The target was a DUF1722 domain-containing protein from Bacillales.

Target sequence: MDQKKTEILWREEKYNVMFHSQNYYNKIRQTMKNKAAYEEISALIEQALNLTPTEGSMRNACQHMWGYFKKVATEEEKKQYEQLIQTSSFSELLTFLRQLAEKYGVTYLLESRVLER

Starting antibody Fv: VH: EVQLVQSGAEVKKPGASVKVSCKASGYDFYGDMIHWVRQAPGQGLEWIGGIRVHNGKTKYRQKFQGRVTMTADTSTSTVYMELSSLRSEDTAVYYCARDPFQSYDPYSSWKLDVWGQGTLVTVSS VL: DVQVTQSPSSLSASVGDRVTITCRSSQSARYLNGRNFLSWYLHKPGKAPQLLIYEASNRASGVPDRFSGSGSGTDFTLTISSLQPEDFATYYCMQSSPTTATFGQGTKVEIK

The predicted pose of the binder on its target:
């Protein structure tokens, strides 16, 4: 129960954490290795999400999520990704990534909180 | 033993609502998606929608949007489906079915591997 | 809206016969890495449906080897290599997506 619940929480929040802070993403990953309790992981996630994202942290998270589609996206989808990432259009990019996750059936991303807009 | 156990048969008048329960037992259903499927007399199976039990997020077939509400109570391992503004064509056997949580599969693939016994809902004047 | 059509709508067969049921979808069921979000179910009157095949070709736990699934994209087949008396049932395919699912209309298999 507790391990399964913590795993689900991290699955849902990890790209949202990465979107806000790579440092917190790394810290939480390490804390998960130490089999920390749900409440500890939840508190670290909350701390990360209270930070203001930087352009760098937003770009990094979007690039990681794009990795699911890189080998299967159409040429038109690749062009759209490149335009959005190049212009730092992260709100539209998150919407686009959700659309791709629906099209390509990527449950991991569909259940990620960062893509809930 | 892994089971989904549904509430008993219901008889309703047109315009009423019905709420059917589905209780999971024999395992931890946290993280599952519970689907609802119905079969009207002489008809095939029809998917109604589903709910992710731990966060309450739902997906509904468009024809039921606005008439169906699914909820989950993780403390009792129970999900509910409520269908409102009932019509005679809503007479059917209603099934719940699970799509179990899969820890390391990043791709969506619904497989309804355990089903409830069914609940007959009859809508008549 | 995805339309899913099974063929035939019904058939009669003898014990030991090879039975083939087809499922055609108006939209591709193929997702990443060639996985097809198409499953097959068996349904007997008065009983709950039973999962037979998931992702087009994988047998569910406890399902006998005589059941097999094949196909990709929009065209799928369920095969029963040697029909048994307990296989008298209605068979349904289901195509899913991340947001919805659609059953075929069903294929009734009658013994004799």
């Amino acid at each position: 129960m507790d391990q399964k619940k913590t795993e689900i929480l991290w699955r849902e929040e990890k790209y949202n954490v990465m979107f806000h802070s790579q440092n917190y993403y790394n810290k939480i990953r390490q804390t998960m290795k130490n089999k920390a309790a749900y409440e500890e992981i939840s508190a670290l996630i909350e701390q990360a999400l209270n930070l203001t994202p930087t352009e760098g942290s937003m770009r990094n998270a979007c690039q990681h999520m794009w990795g699911y589609f890189k080998k299967v996206a159409t040429e038109e989808e690749k062009k759209q990704y490149e335009q959005l990432i190049q212009t730092s259009s992260f709100s539209e990019l998150l919407t686009f990534l959700r659309q791709l996750a629906e099209k390509y059936g990527v449950t991991y991303l569909l259940e990620s909180r960062v893509l809930e807009r | 033993e892994v089971q989904l156990v549904q509430s008993g048969a219901e008889v309703k008048k047109p315009g009423a609502s019905v709420k059917v329960s589905c209780k999971a037992s024999g395992y931890d259903f946290y993280g599952d998606m519970i689907h609802w499927v119905r079969q009207a007399p002489g008809q095939g199976l029809e998917w109604i929608g589903g709910i992710r039990v731990h966060n309450g997020k739902t997906k509904y077939r468009q024809k039921f949007q606005g008439r169906v509400t699914m909820t989950a109570d993780t403390s009792t391992s129970t999900v509910y489906m409520e269908l409102s503004s009932l019509r005679s064509e809503d007479t059917a056997v209603y099934y719940c079915a699970r799509d179990p949580f899969q820890s390391y599969d990043p791709y969506s693939s619904w497989k309804l591997d355990v089903w409830g016994q069914g609940t007959l809902v009859t809508v008549s004047s | 809206d995805v339309q899913v059509t099974q063929s035939p709508s019904s058939l009669s067969a003898s014990v030991g016969d090879r039975v083939t049921i087809t499922c055609r979808s108006s939209q591709s069921a193929r997702y990443l890495n060639g996985r097809n979000f198409l499953s097959w179910y068996l349904h007997k009157p008065g009983k709950a449906p039973q999962l037979l095949i998931y992702e087009a070709s994988n047998r569910a736990s406890g399902v006998p080897d005589r059941f097999s699934g094949s196909g990709s994209g929009t065209d799928f087949t369920l095969t029963i290599s040697s029909l048994q008396p307990e296989d008298f049932a209605t068979y349904y395919c289901m195509q899913s997506s991340p947001t919805t699912a659609t059953f075929g209309q069903g294929t009734k298999v009658e013994i004799k």

None of these antibodies was made or assayed, so every structure and binding effect is a prediction.

The first mutant carried heavy-chain Y107T in CDR-H3, numbering sequentially along each chain, and computed binding stayed about level. The tyrosine had rested against target V106, and the smaller threonine touched both V106 and G105. Nearby, heavy-chain S108 lost its backbone hydrogen bond to target T107, and light-chain L32 slipped off target Y104. The ring seemed dispensable, but removing it gained nothing, so the starting design remained the template for further changes.

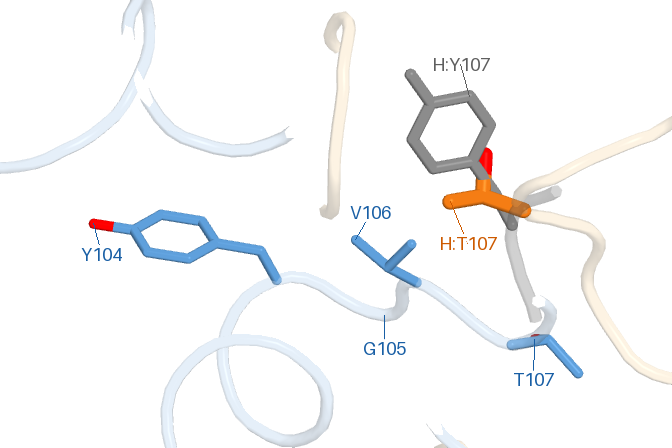
Heavy-chain Y107T near target Y104, G105, V106 and T107, with the old side chain gray, the new one orange and target residues blue. The close-ups each come from a single predicted structure, whose polar contacts are dashed; the description keeps to bonds found in a majority of the models.

Heavy-chain Y30L in CDR-H1, together with H54W in CDR-H2, was predicted to weaken binding severely. In the template, heavy-chain Y30 lay against target K5 and I8 and made a backbone hydrogen bond to K4, while heavy-chain H54 touched target I8 and hydrogen-bonded to E12. The mutant could not be placed reliably on the target, so its contacts offered no explanation, and neither replacement could be blamed alone. Both were dropped.

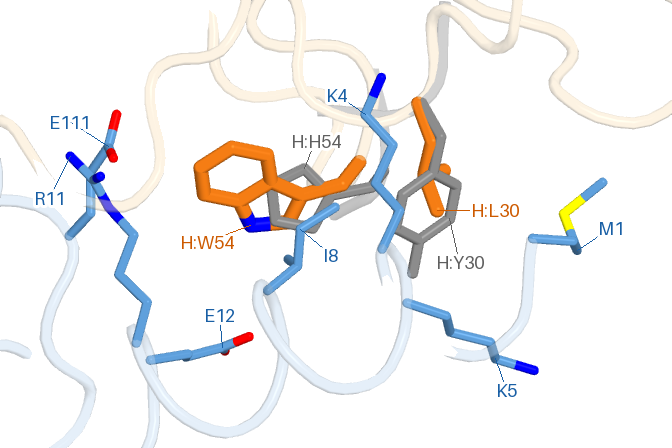
Heavy-chain Y30L and H54W, with target residues including K4, K5, I8 and E12.

With heavy-chain Y30F and G31S, neighbors in CDR-H1, computed binding went down sharply. The glycine had only grazed target I8, and again no trustworthy model of the complex emerged. Glycine fits tight spaces and allows unusual backbone angles, so serine may have disturbed the loop, although the tyrosine's hydroxyl was removed at the same time. The template stayed.

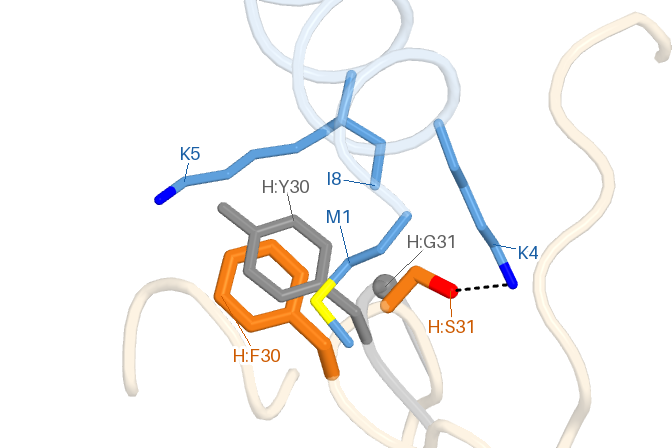
Heavy-chain Y30F and G31S beside target M1, K4, K5 and I8.

Heavy-chain N55R, in CDR-H2, was predicted to strengthen binding. The asparagine had hardly reached target E12. Arginine lay against that glutamate, formed salt bridges with target E12 and E116, and hydrogen-bonded to the backbone of E111. A long, positive side chain apparently suited this acidic patch well enough to outweigh the nearby positive charge of target R113 and the lost contact between heavy-chain D28 and target M1. This mutant became the template.

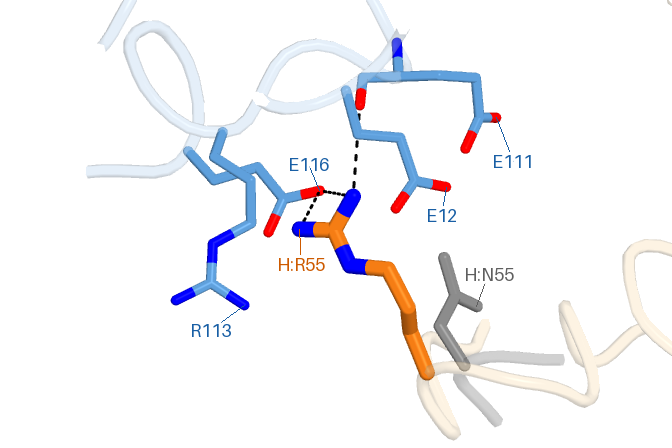
Heavy-chain N55R among target E12, E111, R113 and E116.

The next mutant paired heavy-chain F101Y and S103V in CDR-H3, and it came out ahead in the prediction. The phenylalanine had touched target I8; tyrosine kept that contact, leaned on R11 and added a hydrogen bond to E12. At heavy-chain 103, valine traded a backbone hydrogen bond to target R11 for nonpolar contact with I8. Heavy-chain Y104 also gained a hydrogen bond to target E7, and heavy-chain P106 a backbone one to target T107. Covering an exposed isoleucine while satisfying its polar neighbors plausibly helped, but the credit belonged to the pair, and both were carried forward.

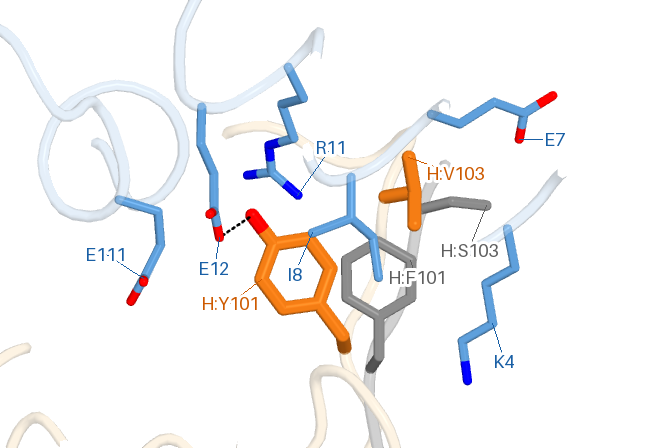
Heavy-chain F101Y and S103V, with target residues including E7, I8, R11 and E12.

Heavy-chain Y30F, combined with Y104H in CDR-H3, left predicted binding essentially unchanged. Histidine preserved the hydrogen bond to target E7. Phenylalanine still covered target K5 and I8, although the backbone hydrogen bonds from heavy-chain positions 28 and 30 to target K4 disappeared. That Y30F was tolerated here cast suspicion on G31S in the earlier pair, without proving the case. The template was kept.

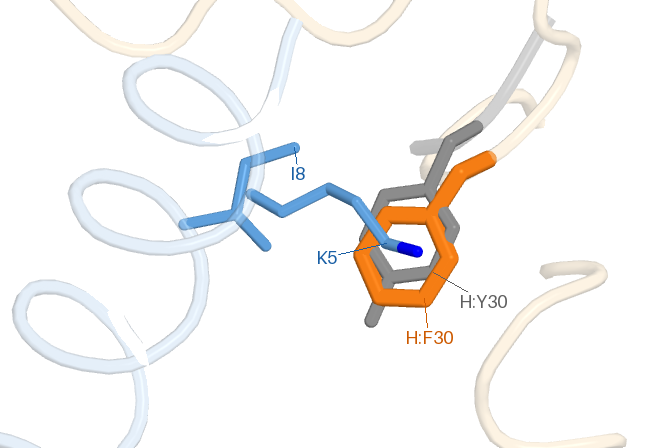
Heavy-chain Y30F next to target K5 and I8.

Heavy-chain R55Q and Y101Q together were expected to hurt binding. Glutamine at 55 hydrogen-bonded to target E12 but, being neutral, could not keep the salt bridges to E12 and E116. Glutamine at 101 still touched target I8 but let go of R11 and E12. Heavy-chain Y104 also exchanged its hydrogen bond to target E7 for simple contact. Polarity alone seemed a poor substitute for a charge and a ring, and neither replacement was retained.

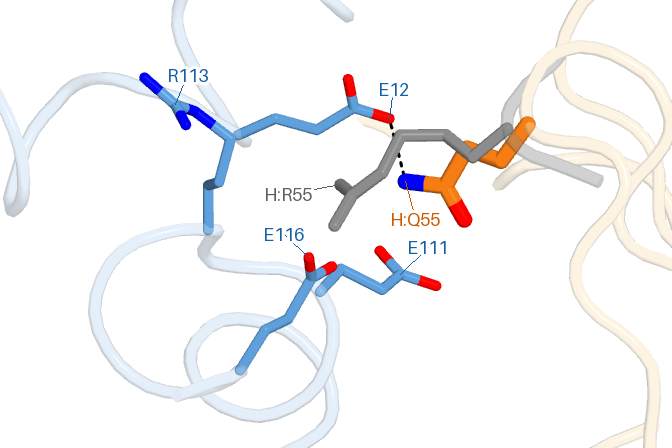
Heavy-chain R55Q with target E12, E111, R113 and E116.

A mutant joining heavy-chain Y30F to light-chain Y31H, in CDR-L1, came out behind in the prediction. Phenylalanine behaved as before, staying on target K5 and I8 while the hydrogen bonds to K4 vanished. The light-chain tyrosine had lain across target K103, Y104 and G105, at the end of a helix, and the smaller histidine only skimmed them. That lost coverage was the likelier cause, though Y31H was never tried alone. The pair was set aside.

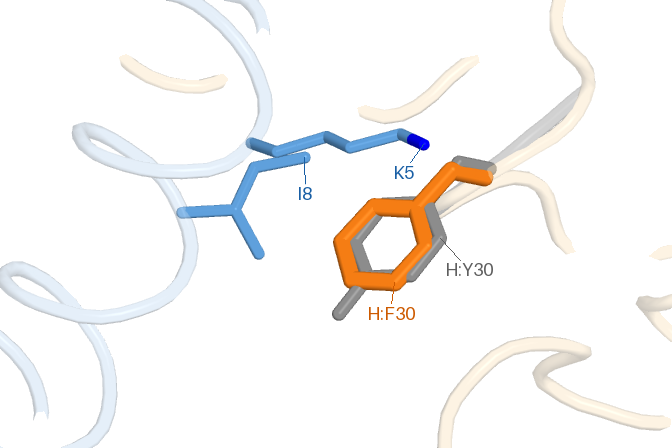
Heavy-chain Y30F alongside target K5 and I8.

Computed binding held steady with heavy-chain Y104S and light-chain F37R. In CDR-L1, the phenylalanine had scarcely met target G105, whereas arginine hydrogen-bonded to that residue's backbone and to target T107. Serine, meanwhile, gave up the tyrosine's hydrogen bond to target E7, and heavy-chain P106 lost a backbone hydrogen bond to target T107. Gains and losses may have cancelled, and the template did not change.

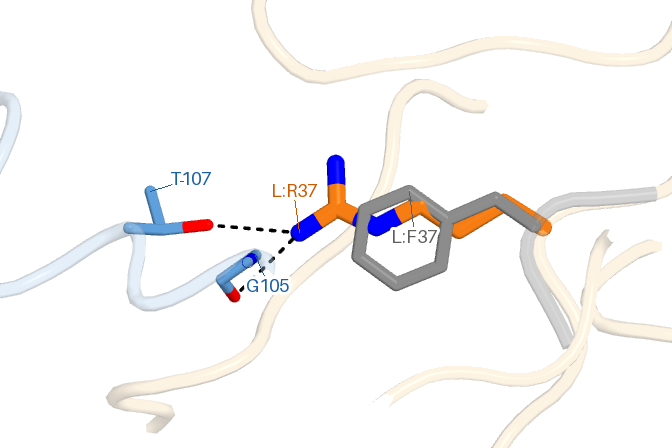
Light-chain F37R near target G105 and T107.

Light-chain N33G and F37R, both in CDR-L1, were predicted to boost binding. Arginine again hydrogen-bonded to target G105 and T107, and it also settled against G105. Heavy-chain P106 lost the same bond as before, but this time heavy-chain Y104 remained on target E7. Neither asparagine nor glycine at light-chain 33 made lasting contact with the target, so any contribution there was presumably indirect, perhaps through loop shape. The two replacements entered the template together.

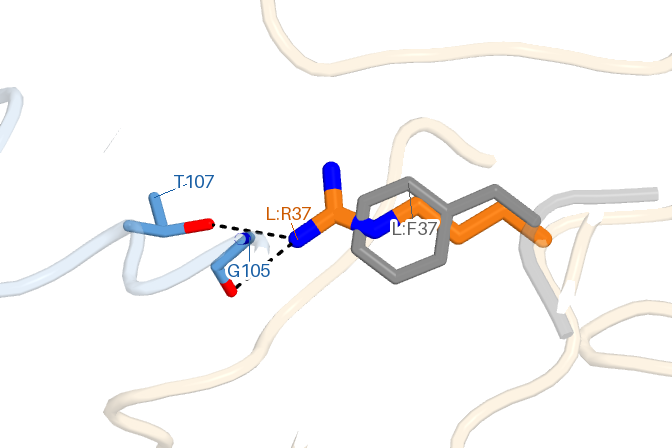
Light-chain F37R beside target G105 and T107.

Heavy-chain R55N, paired with P106I in CDR-H3, made little difference to the prediction. Returning to asparagine removed the salt bridges to target E12 and E116. Isoleucine kept the proline's backbone-to-backbone hydrogen bonds with target T107 and Y108 and reached target Y68, which heavy-chain Y107 released. Since arginine at 55 had been favored on its own, the new nonpolar contact may have offset its loss. The template stood.

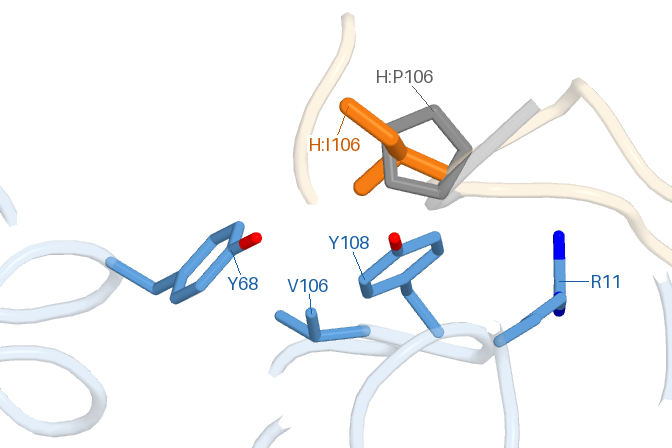
Heavy-chain P106I with target R11, Y68, V106 and Y108.

On its own, heavy-chain P106L was expected neither to help nor to hurt. Leucine likewise preserved the backbone pairing with target T107 and Y108 and touched the rings of Y68 and Y108. Again heavy-chain Y107 lost target Y68, so the larger side chain may merely have taken over its neighbor's contact. Proline was retained.

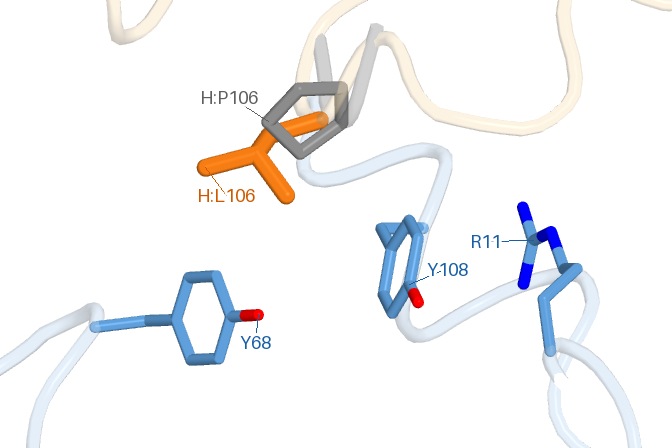
Heavy-chain P106L near target R11, Y68 and Y108.

Computed binding went down with heavy-chain S108P, further along CDR-H3. The serine had made a backbone hydrogen bond to target T107, whereas proline simply rested against it, and light-chain R37 lost its close fit to target G105. Proline has no amide hydrogen to donate and restricts the backbone, either of which could explain the result. New hydrogen bonds from heavy-chain Y101 and D105 to target R11 evidently did not compensate, so serine stayed.

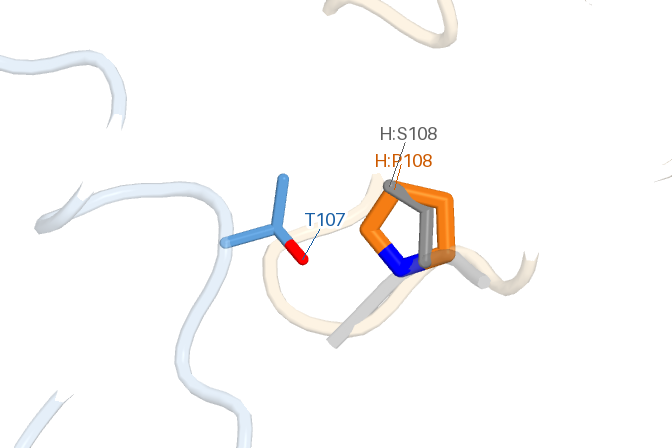
Heavy-chain S108P next to target T107.

Heavy-chain Y30R was predicted to diminish binding. Arginine still touched target K5 but brought a positive charge close to that lysine, and it lost the tyrosine's contact with target I8 and backbone hydrogen bond to K4. Heavy-chain H54 came away from target I8 as well. Charge repulsion and poorer nonpolar coverage were both plausible causes, and the replacement was not kept.

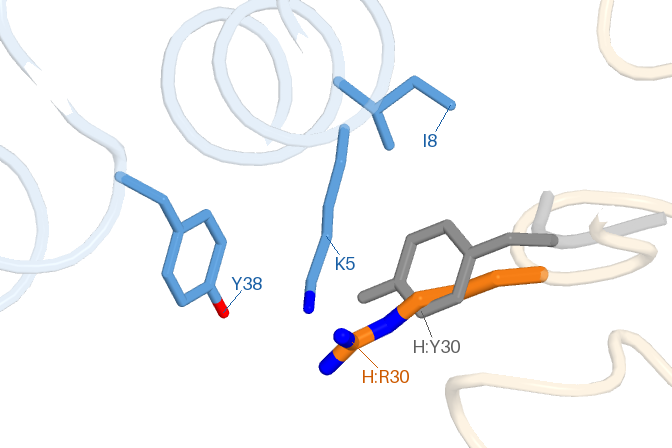
Heavy-chain Y30R with target K5, I8 and Y38.

The best design overall carried heavy-chain N55R, F101Y and S103V with light-chain N33G and F37R. It came out far ahead of the start in the prediction, with a confidently modelled interface.

Final sequence: VH: EVQLVQSGAEVKKPGASVKVSCKASGYDFYGDMIHWVRQAPGQGLEWIGGIRVHRGKTKYRQKFQGRVTMTADTSTSTVYMELSSLRSEDTAVYYCARDPYQVYDPYSSWKLDVWGQGTLVTVSS VL: DVQVTQSPSSLSASVGDRVTITCRSSQSARYLGGRNRLSWYLHKPGKAPQLLIYEASNRASGVPDRFSGSGSGTDFTLTISSLQPEDFATYYCMQSSPTTATFGQGTKVEIK

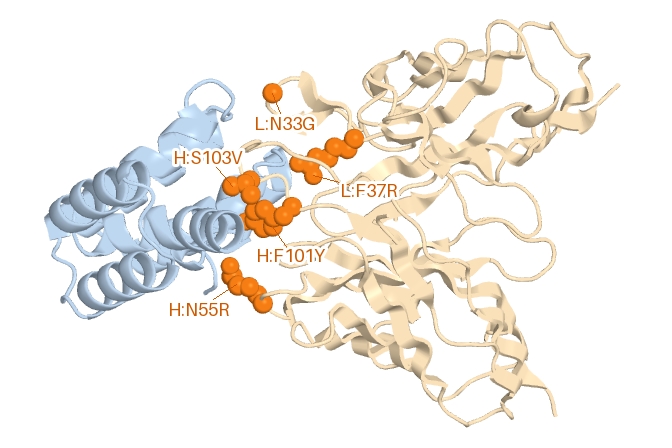
The whole final complex, with the target pale blue, the binder pale orange and side chains that differ from the start as orange spheres.

Taken together, the predictions favored covering target I8 with rings and nonpolar groups, supplied by heavy-chain Y30, H54, Y101 and V103. Around these they favored partners for the target's glutamates: hydrogen-bonding side chains at heavy-chain 54 and 101 for E12 and at 104 for E7, and long positive ones, heavy-chain R52, R55 and K57, for the patch formed by E12, E111 and E116.

Along target K103 to Y108, they favored a broad ring at light-chain 31 and an arginine donor at light-chain 37, accompanied by glycine at 33. The backbone of heavy-chain 106 to 108 supplied hydrogen bonds there, with some freedom in the side chains at 106 and 107. The predictions argued against a positive charge at heavy-chain 30 and proline at heavy-chain 108. On the less direct evidence of paired replacements, they also discouraged enlarging heavy-chain G31 or H54, putting glutamines at heavy-chain 55 and 101, and shrinking light-chain Y31.